Q: A lysine on one of the target's helices is ringed by acidic and greasy binder side chains. The target is an ABC-type glycine betaine transport system substrate-binding domain-containing protein: MNEAAKAKLDKSLTLLESSPAEDKDSVSVNAATAKKYGLTAGSSLADLKDAAPDLVIGGSPEFQTRQQGLKGLETVYGLKFKSFKALDAGGPLTQAALTGNEVQAADIFTTDPAIVREKFVVLKDPENLFGFANVTPLVSKEGLPQEGVEALNAVSAKLDTETLLALDAQVQLDKKDPLDVAKAWLKSAGLD

The starting design is a 64-residue minibinder: MFYLVSEEQFDRILELVEKYKAYPWVSLNPDDDEFFRVNFFFLLGDDEDKYDEALDEFLEIVNQ

Folding the sequences together gives this model.
Amino acid sequence: MNEAAKAKLDKSLTLLESSPAEDKDSVSVNAATAKKYGLTAGSSLADLKDAAPDLVIGGSPEFQTRQQGLKGLETVYGLKFKSFKALDAGGPLTQAALTGNEVQAADIFTTDPAIVREKFVVLKDPENLFGFANVTPLVSKEGLPQEGVEALNAVSAKLDTETLLALDAQVQLDKKDPLDVAKAWLKSAGLD
Amino acid sequence: MFYLVSEEQFDRILELVEKYKAYPWVSLNPDDDEFFRVNFFFLLGDDEDKYDEALDEFLEIVNQ
């Protein structure tokens, strides 16, 4: 756990049980690149080795030099890309550059609905080069009875990355009301 | 939807948790000490007016 966040929680706030949903950096490729090189959701970073010299990879300036970035992609996976394009940290500039094929690969957060919208392919990271956090409910210690704790932990247990992306896509892309999306999902999952 | 927020924004979100007895969902990556990722929280009750009020305050904080 992040030490700064841990210090903020010691008084009245706590984290409940973590969900299986993972939030982390990834190397994702656009749909055209995935088609050209036969990359699918089952493909990993190791599968980029032959393609990487033809690909421009985008990310933040920090991504270019950090171990959980371009440096580690070379040392852990042997990936040497054609060039690097400095963009924002997985935000609108990065997403637009990847969609428009200005870059063929980019640093995208695994929970970003752009993955669904633009049909990016997120490559697996079997060497765990990128650190992650499991998405976790944060609650007031005094505000939630035991029945509520049990309900949230039951919700959390069913919230994997794919489910979270689908829920976020309904809110962000389909512009649905977050509460309506949540209620519908709880009903469909048998948690109501 | 997750928002990338500063430490100051995160402090304000924690105040909302206490104010509304809310439960935001967070990603507290140890490699990312300077940034916090927060999804808007789901209330277990049916109080739509309180939910909307909490959501409006949350969106005000994250869109600064």

How do they meet?

A: Structures and outcomes here are all computed, not measured. That lysine, the target's Lys8, meets the binder's first helix. The binder's Pro24 and Val26 form backbone hydrogen bonds with target strand residues Leu138 and Thr136, and Trp25, between them, lies on a largely hydrophobic patch. Each candidate is compared with the baseline, the best design so far.

Q: What do p.Met1Thr, p.Lys21Gln and p.Ser27Val do to the binder?

A: They are predicted to be harmful. On the second strand, Val27 packs against the target's Ala133 and Val135 but cannot make serine's hydrogen bond to its Asp23. Loop residue 21 loosens from the target's Gly143. These losses may outweigh Thr1's new hydrogen bonds.

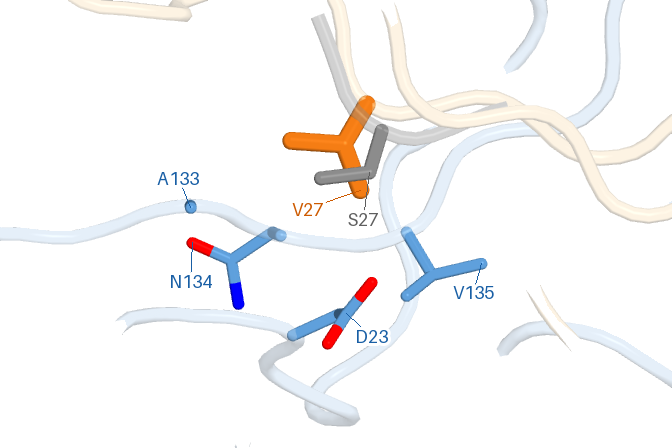
Binder change p.Ser27Val near target Asp23, Ala133 and Val135, with the old side chain gray, the new orange and target residues blue. Dashes in these pictures mark polar contacts in a single prediction; a bond that most other predictions lack is treated as absent in the text.

Q: And p.Leu14Val, p.Glu18Leu and p.Trp25Val?

A: The modelled interface deteriorates, with no reliable placement of the binder. Valine is much smaller than Trp25, which spanned the target's Val135, Pro137, Val155 and Leu159. The helix also gives up Leu14's reach and Glu18's hydrogen-bonding group, so the blame cannot be divided.

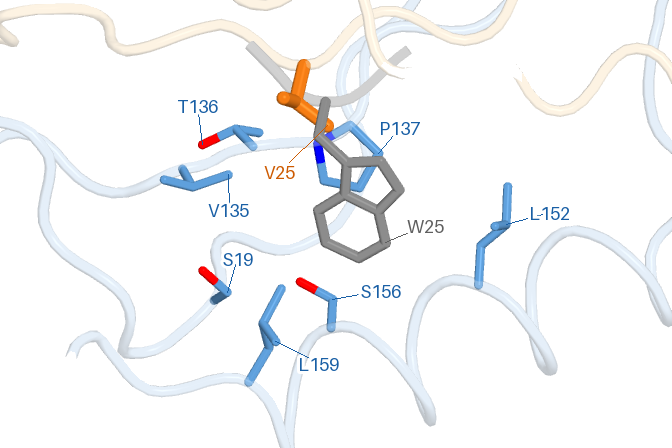
p.Trp25Val beside target Val135, Pro137 and Leu159.

Q: What about p.Pro24Gly, p.Trp25Ile and p.Leu28Ala?

A: This candidate is predicted to be harmful, and the binder shifts. Gly24 keeps the backbone bond to the target's Leu138 but loses proline's packing. Ile25 reaches only the target's Val135, and Ala28 withdraws from its Met1 and Ala5. Together, the smaller side chains probably cover too little surface.

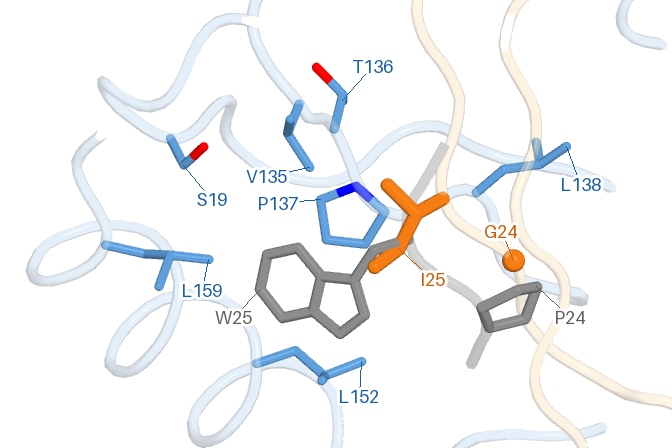
p.Trp25Ile and p.Pro24Gly with target Val135, Pro137 and Leu138.

Q: How do the loop changes p.Phe2His, p.Tyr23His and p.Phe42Met fare?

A: They are predicted to be harmless, without gain, so the baseline stays. His23 preserves tyrosine's packing on the target's Val139, Leu144 and Leu152. His2 trades greasy contacts for hydrogen bonds to the target's Asp23 and Thr111. Neither residue at 42 holds a steady contact.

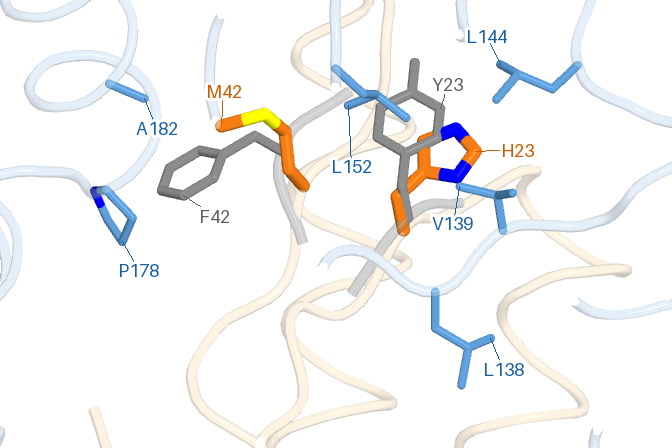
p.Tyr23His and p.Phe42Met with target Val139, Leu144, Leu152 and Ala182.

Q: What follows from p.Leu14Phe, p.Tyr23Glu and p.Arg37Ala?

A: The modelled interface deteriorates. Phe14 extends to the target's Ala5 and Leu9, but the binder's Glu7 and Phe10 lose hold of Lys8. On the third strand, Ala37 forfeits arginine's salt bridge to the target's Asp23 and hydrogen bond to Thr111. Glu23 also brings an acid to a greasy patch.

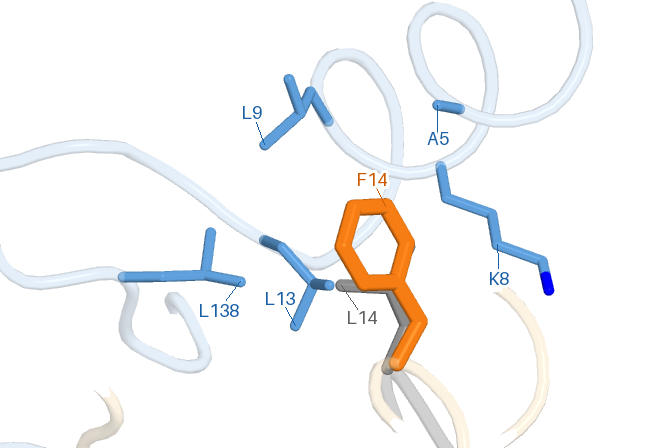
p.Leu14Phe among target Ala5, Lys8, Leu9, Leu13 and Leu138.

Q: Suppose the changes are p.Val26Tyr, p.Asn29Trp and p.Asp31Thr?

A: The prediction is that they are harmful, and the binder's position becomes uncertain. Val26 paired with the target's strand, and loop residue Asp31 hydrogen-bonded to its Gln68. Added bulk at 26 and 29 might disturb the pairing, but there are no dependable contacts to confirm that.

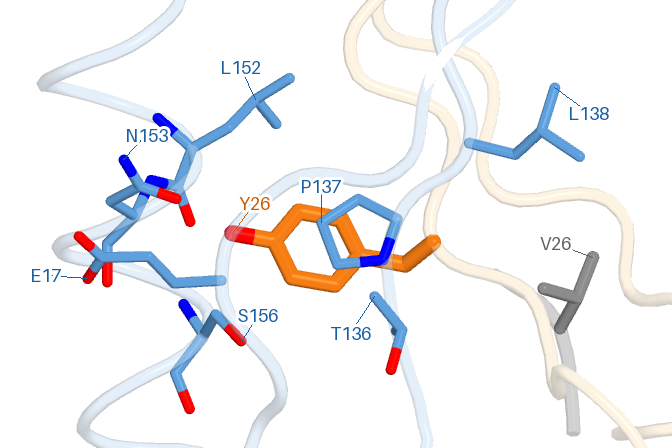
p.Val26Tyr laid onto the earlier design's pose, near target Thr136 and Leu138.

Q: What of p.Met1Trp, p.Asp11Leu and p.Arg37Pro?

A: The modelled interface deteriorates sharply, leaving no trustworthy arrangement. Met1 only grazed the target, but Asp11 and Arg37 formed salt bridges with its Lys8 and Asp23. Both charges disappear, and proline, lacking a backbone amide hydrogen, may also disrupt the third strand.

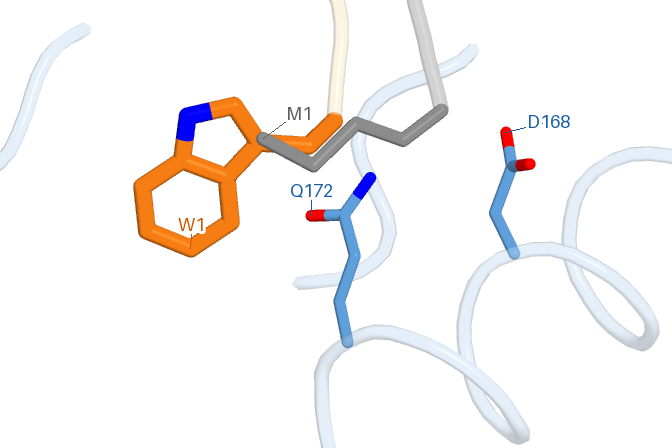
p.Met1Trp near target Asp168 and Gln172.

Q: And p.Met1Arg, p.Asn39Leu and p.Leu44Phe?

A: Together they are predicted to be harmful. Each firms up a faint contact: Arg1 with the target's Asp168 and Gln172, strand residue Leu39 with its Leu164, and loop residue Phe44 with its Gly148. The binder's Leu14 and Val17 leave the target's Leu138, but the contacts don't clearly explain the result.

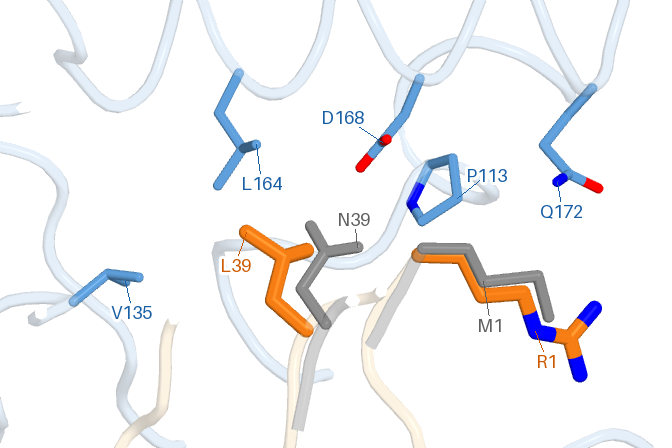
p.Met1Arg and p.Asn39Leu with target Leu164, Asp168 and Gln172.

Q: Where do p.Glu7Ser, p.Val26Phe and p.Phe42Ala lead?

A: The modelled interface deteriorates. On the first helix, Ser7 replaces a salt bridge to the target's Lys8 with a hydrogen bond, while Ala42 makes little contact. Phe26 keeps valine's contacts, yet the binder's Leu14 and Val17 come off the target's Leu138, perhaps displaced by the ring.

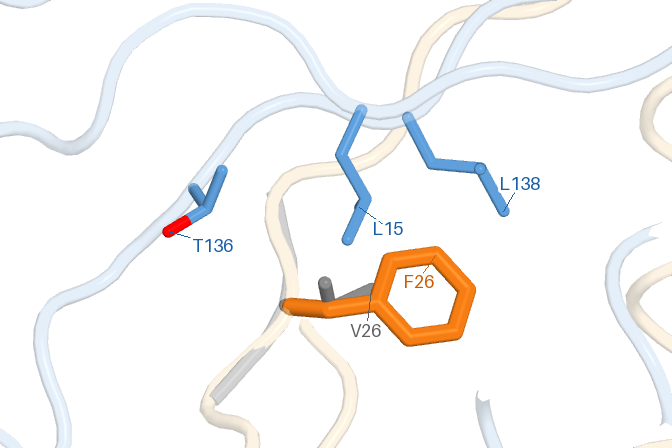
p.Val26Phe beside target Leu15, Thr136 and Leu138.

Q: What happens with p.Glu18Asp, p.Asp32Glu and p.Phe42Leu?

A: They are predicted to be harmless, and the baseline stands. The shorter Asp18 keeps a hydrogen bond to the target's Ser140 but loses Ser12 and Leu13. Loop residue Glu32 approaches the like-charged target Asp25, and Leu42 finds no steady partner. A new salt bridge from the binder's Glu48 to the target's Lys183 may compensate.

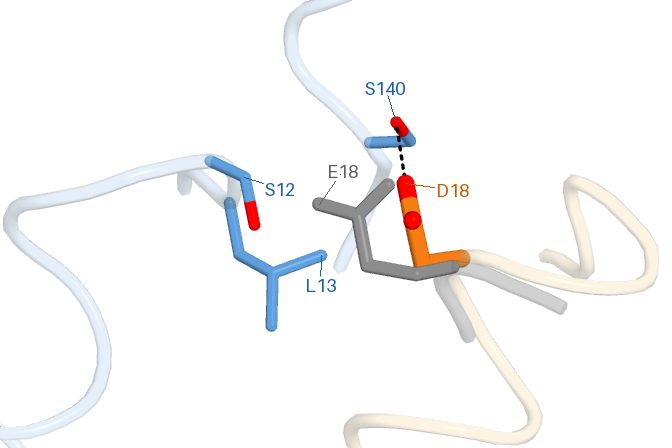
p.Glu18Asp with target Ser12, Leu13 and Ser140.

Q: How about p.Trp25Ile, p.Asp33Pro and p.Tyr51Phe?

A: These changes are predicted to be harmful. Ile25 again retains only the target's Val135, suggesting that it cannot substitute for the broad ring. Loop residue Pro33 loosens from the target's Asn2, while Phe51, on the second helix, gains packing on its Pro178.

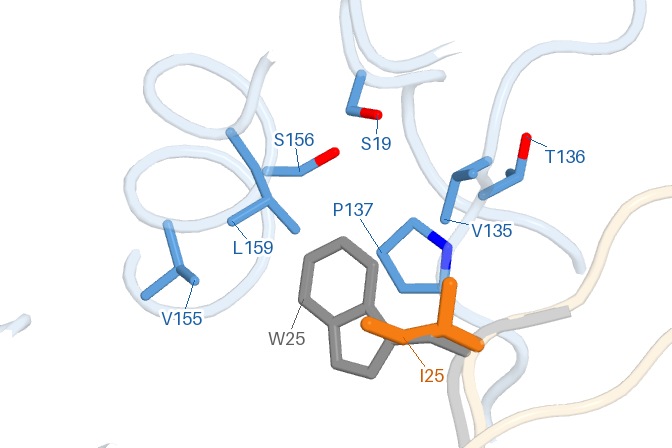
p.Trp25Ile with target Val135, Pro137, Val155 and Leu159.

Q: And p.Met1Lys, p.Asp11Tyr and p.Ala22Trp?

A: The modelled interface deteriorates. Tyr11 rests on the target's Ala5 instead of pairing with Lys8, which the binder's Glu7 and Phe10 also release. Lys1's new contacts with the target's Asp168 and Gln172 apparently cannot make up for that, and loop residue Trp22 only brushes the surface.

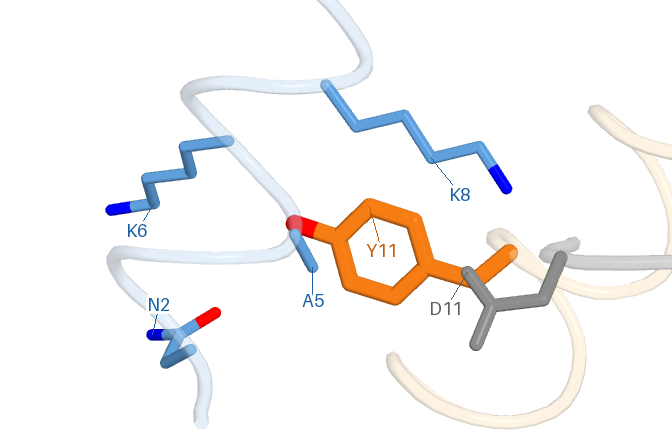
p.Asp11Tyr near target Asn2, Ala5 and Lys8.

Q: What comes of p.Glu7Ser, p.Glu18Lys and p.Pro30Asn?

A: The modelled interface improves, and all three enter the baseline. Lys18 exchanges hydrogen bonds to the target's Ser12 and Ser140 for a salt bridge with its Asp10, still packing on Leu13. Loop residue Asn30 gains a backbone hydrogen bond to the target's Asn2, and Ser7 hydrogen-bonds to its Lys8. The new charge pair is a plausible contributor, though no candidate isolates it.

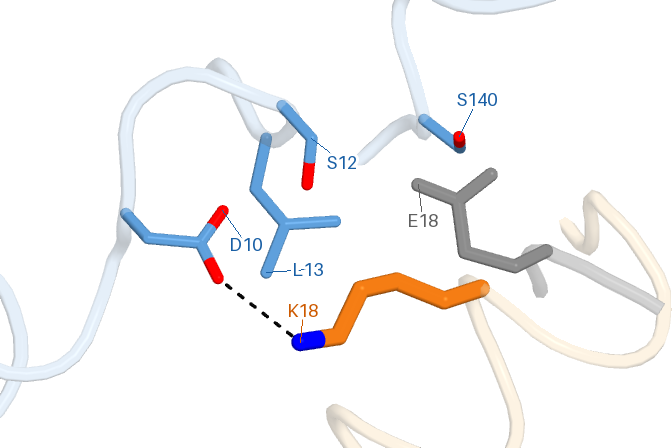
p.Glu18Lys with target Asp10, Ser12, Leu13 and Ser140.

Q: On that baseline, what do p.Leu14Ile, p.Leu28Ile and p.Tyr51Gln do?

A: They are predicted to be harmful. Ile14 keeps the target's Leu13 but loses Lys8 and Leu9. Ile28 loses the target's Ala5 and a backbone bond with its Asn2, and Gln51 slackens against its Leu179. Isoleucine branches closer to the backbone than leucine, which may spoil the fit.

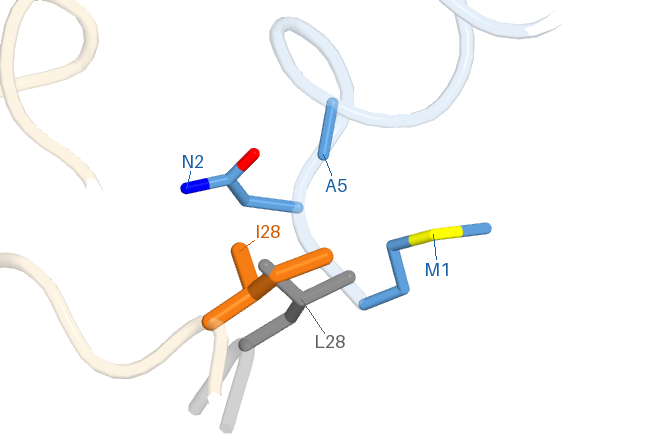
p.Leu28Ile with target Met1, Asn2 and Ala5.

Q: What about p.Tyr23Lys, p.Leu28Ala and p.Leu44Phe?

A: This set is predicted to be helpful and joins the baseline. Phe44 packs on the target's Ala182 and Leu186, where leucine had no steady contact. Lys23 still lies on the target's Val139 and Leu152, presumably through its hydrocarbon stem. Ala28 sheds packing but keeps a backbone bond to the target's Asn2, and the binder's Leu14 and Val17 regain Leu138. Ala28 and Phe44 each appeared in a harmful candidate earlier, so context seems to matter.

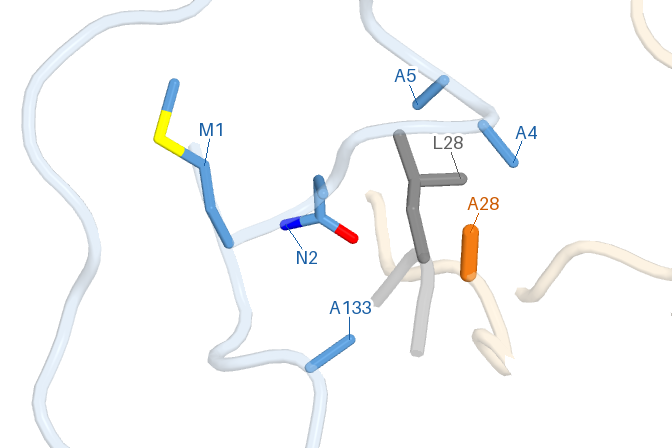
p.Leu28Ala with target Met1, Asn2 and Ala5.

Q: And p.Asp31Glu, p.Phe41His and p.Phe44Asn?

A: The modelled interface deteriorates. All three loop positions lose steady contact: 31 with the target's Gln68, 41 with its Val171 and Pro178, and 44 with its Ala182 and Leu186. The latter two patches are hydrophobic and probably suit polar side chains poorly.

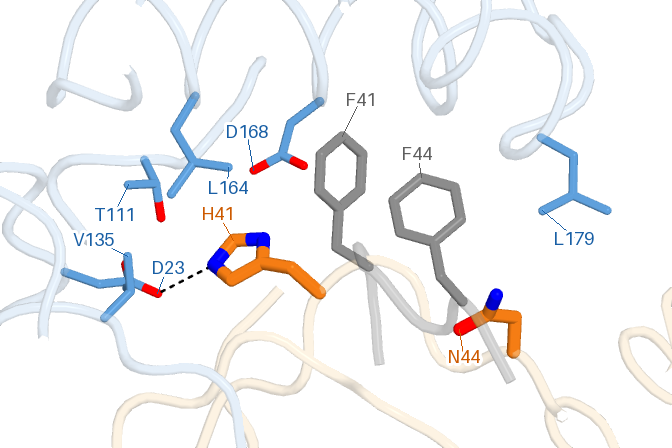
p.Phe41His and p.Phe44Asn, with the old binder laid onto the new pose, near target Leu164, Asp168 and Leu179.

Q: What is the effect of p.Phe2Pro, p.Leu4Phe and p.Leu14Pro?

A: They are predicted to be very harmful. Pro2 abandons the target's Val135 and Leu164, although it and Phe4, on the first strand, reach the target's Phe109. Pro14 keeps only the target's Leu13 and probably distorts the helix. The binder's Trp25 also loses part of its patch.

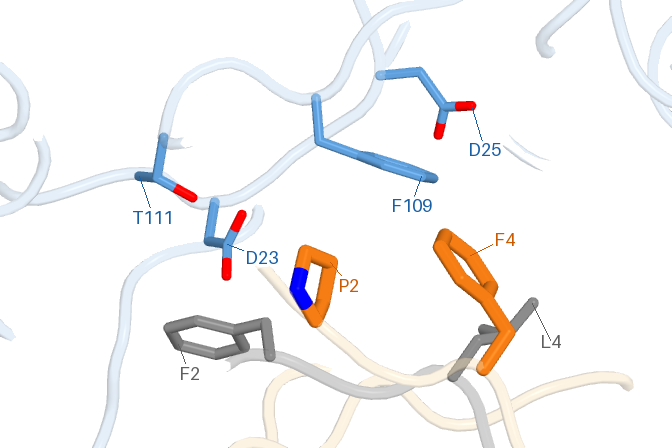
p.Phe2Pro and p.Leu4Phe, with the old binder laid onto the new pose, near target Asp23 and Phe109.

Q: Which design comes out best overall?

A: The one carrying p.Glu7Ser, p.Glu18Lys, p.Tyr23Lys, p.Leu28Ala, p.Pro30Asn and p.Leu44Phe. Its modelled interface is confident and greatly improved over the start: MFYLVSSEQFDRILELVKKYKAKPWVSANNDDDEFFRVNFFFLFGDDEDKYDEALDEFLEIVNQ

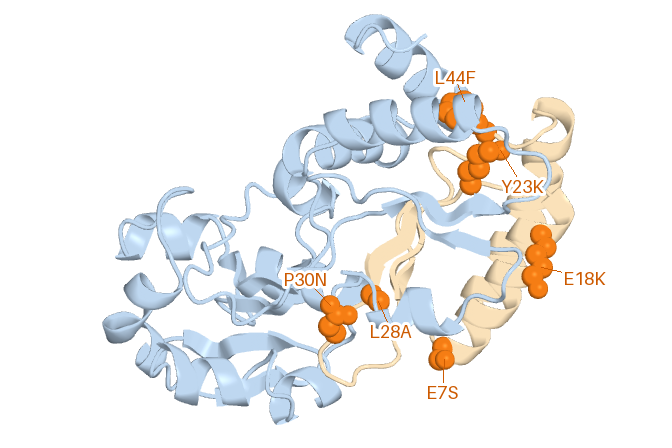
The final complex, target pale blue and binder pale orange, with side chains that differ from the start as orange spheres.

Q: So what does this target want from a binder?

A: The predictions favor backbone pairing from binder positions 24 and 26 to the target's Leu138 and Thr136, with a broad tryptophan at 25 and a compact valine at 26. They favor leucine at 14, against the target's Leu9, Leu13 and Leu138, and phenylalanines at 41 and 44 on its hydrophobic helical surface. Around these, they favor complementary charges: binder Asp11 with target Lys8, Lys18 with Asp10, and Arg37 with Asp23. Position 23 appears to accept tyrosine, histidine or lysine.

They disfavor shrinking Trp25, aromatic rings at 26, removing the charges at 11 and 37, polar residues at 41 and 44, and proline within the first helix or third strand. Because the changes always come in groups, each preference remains an inference.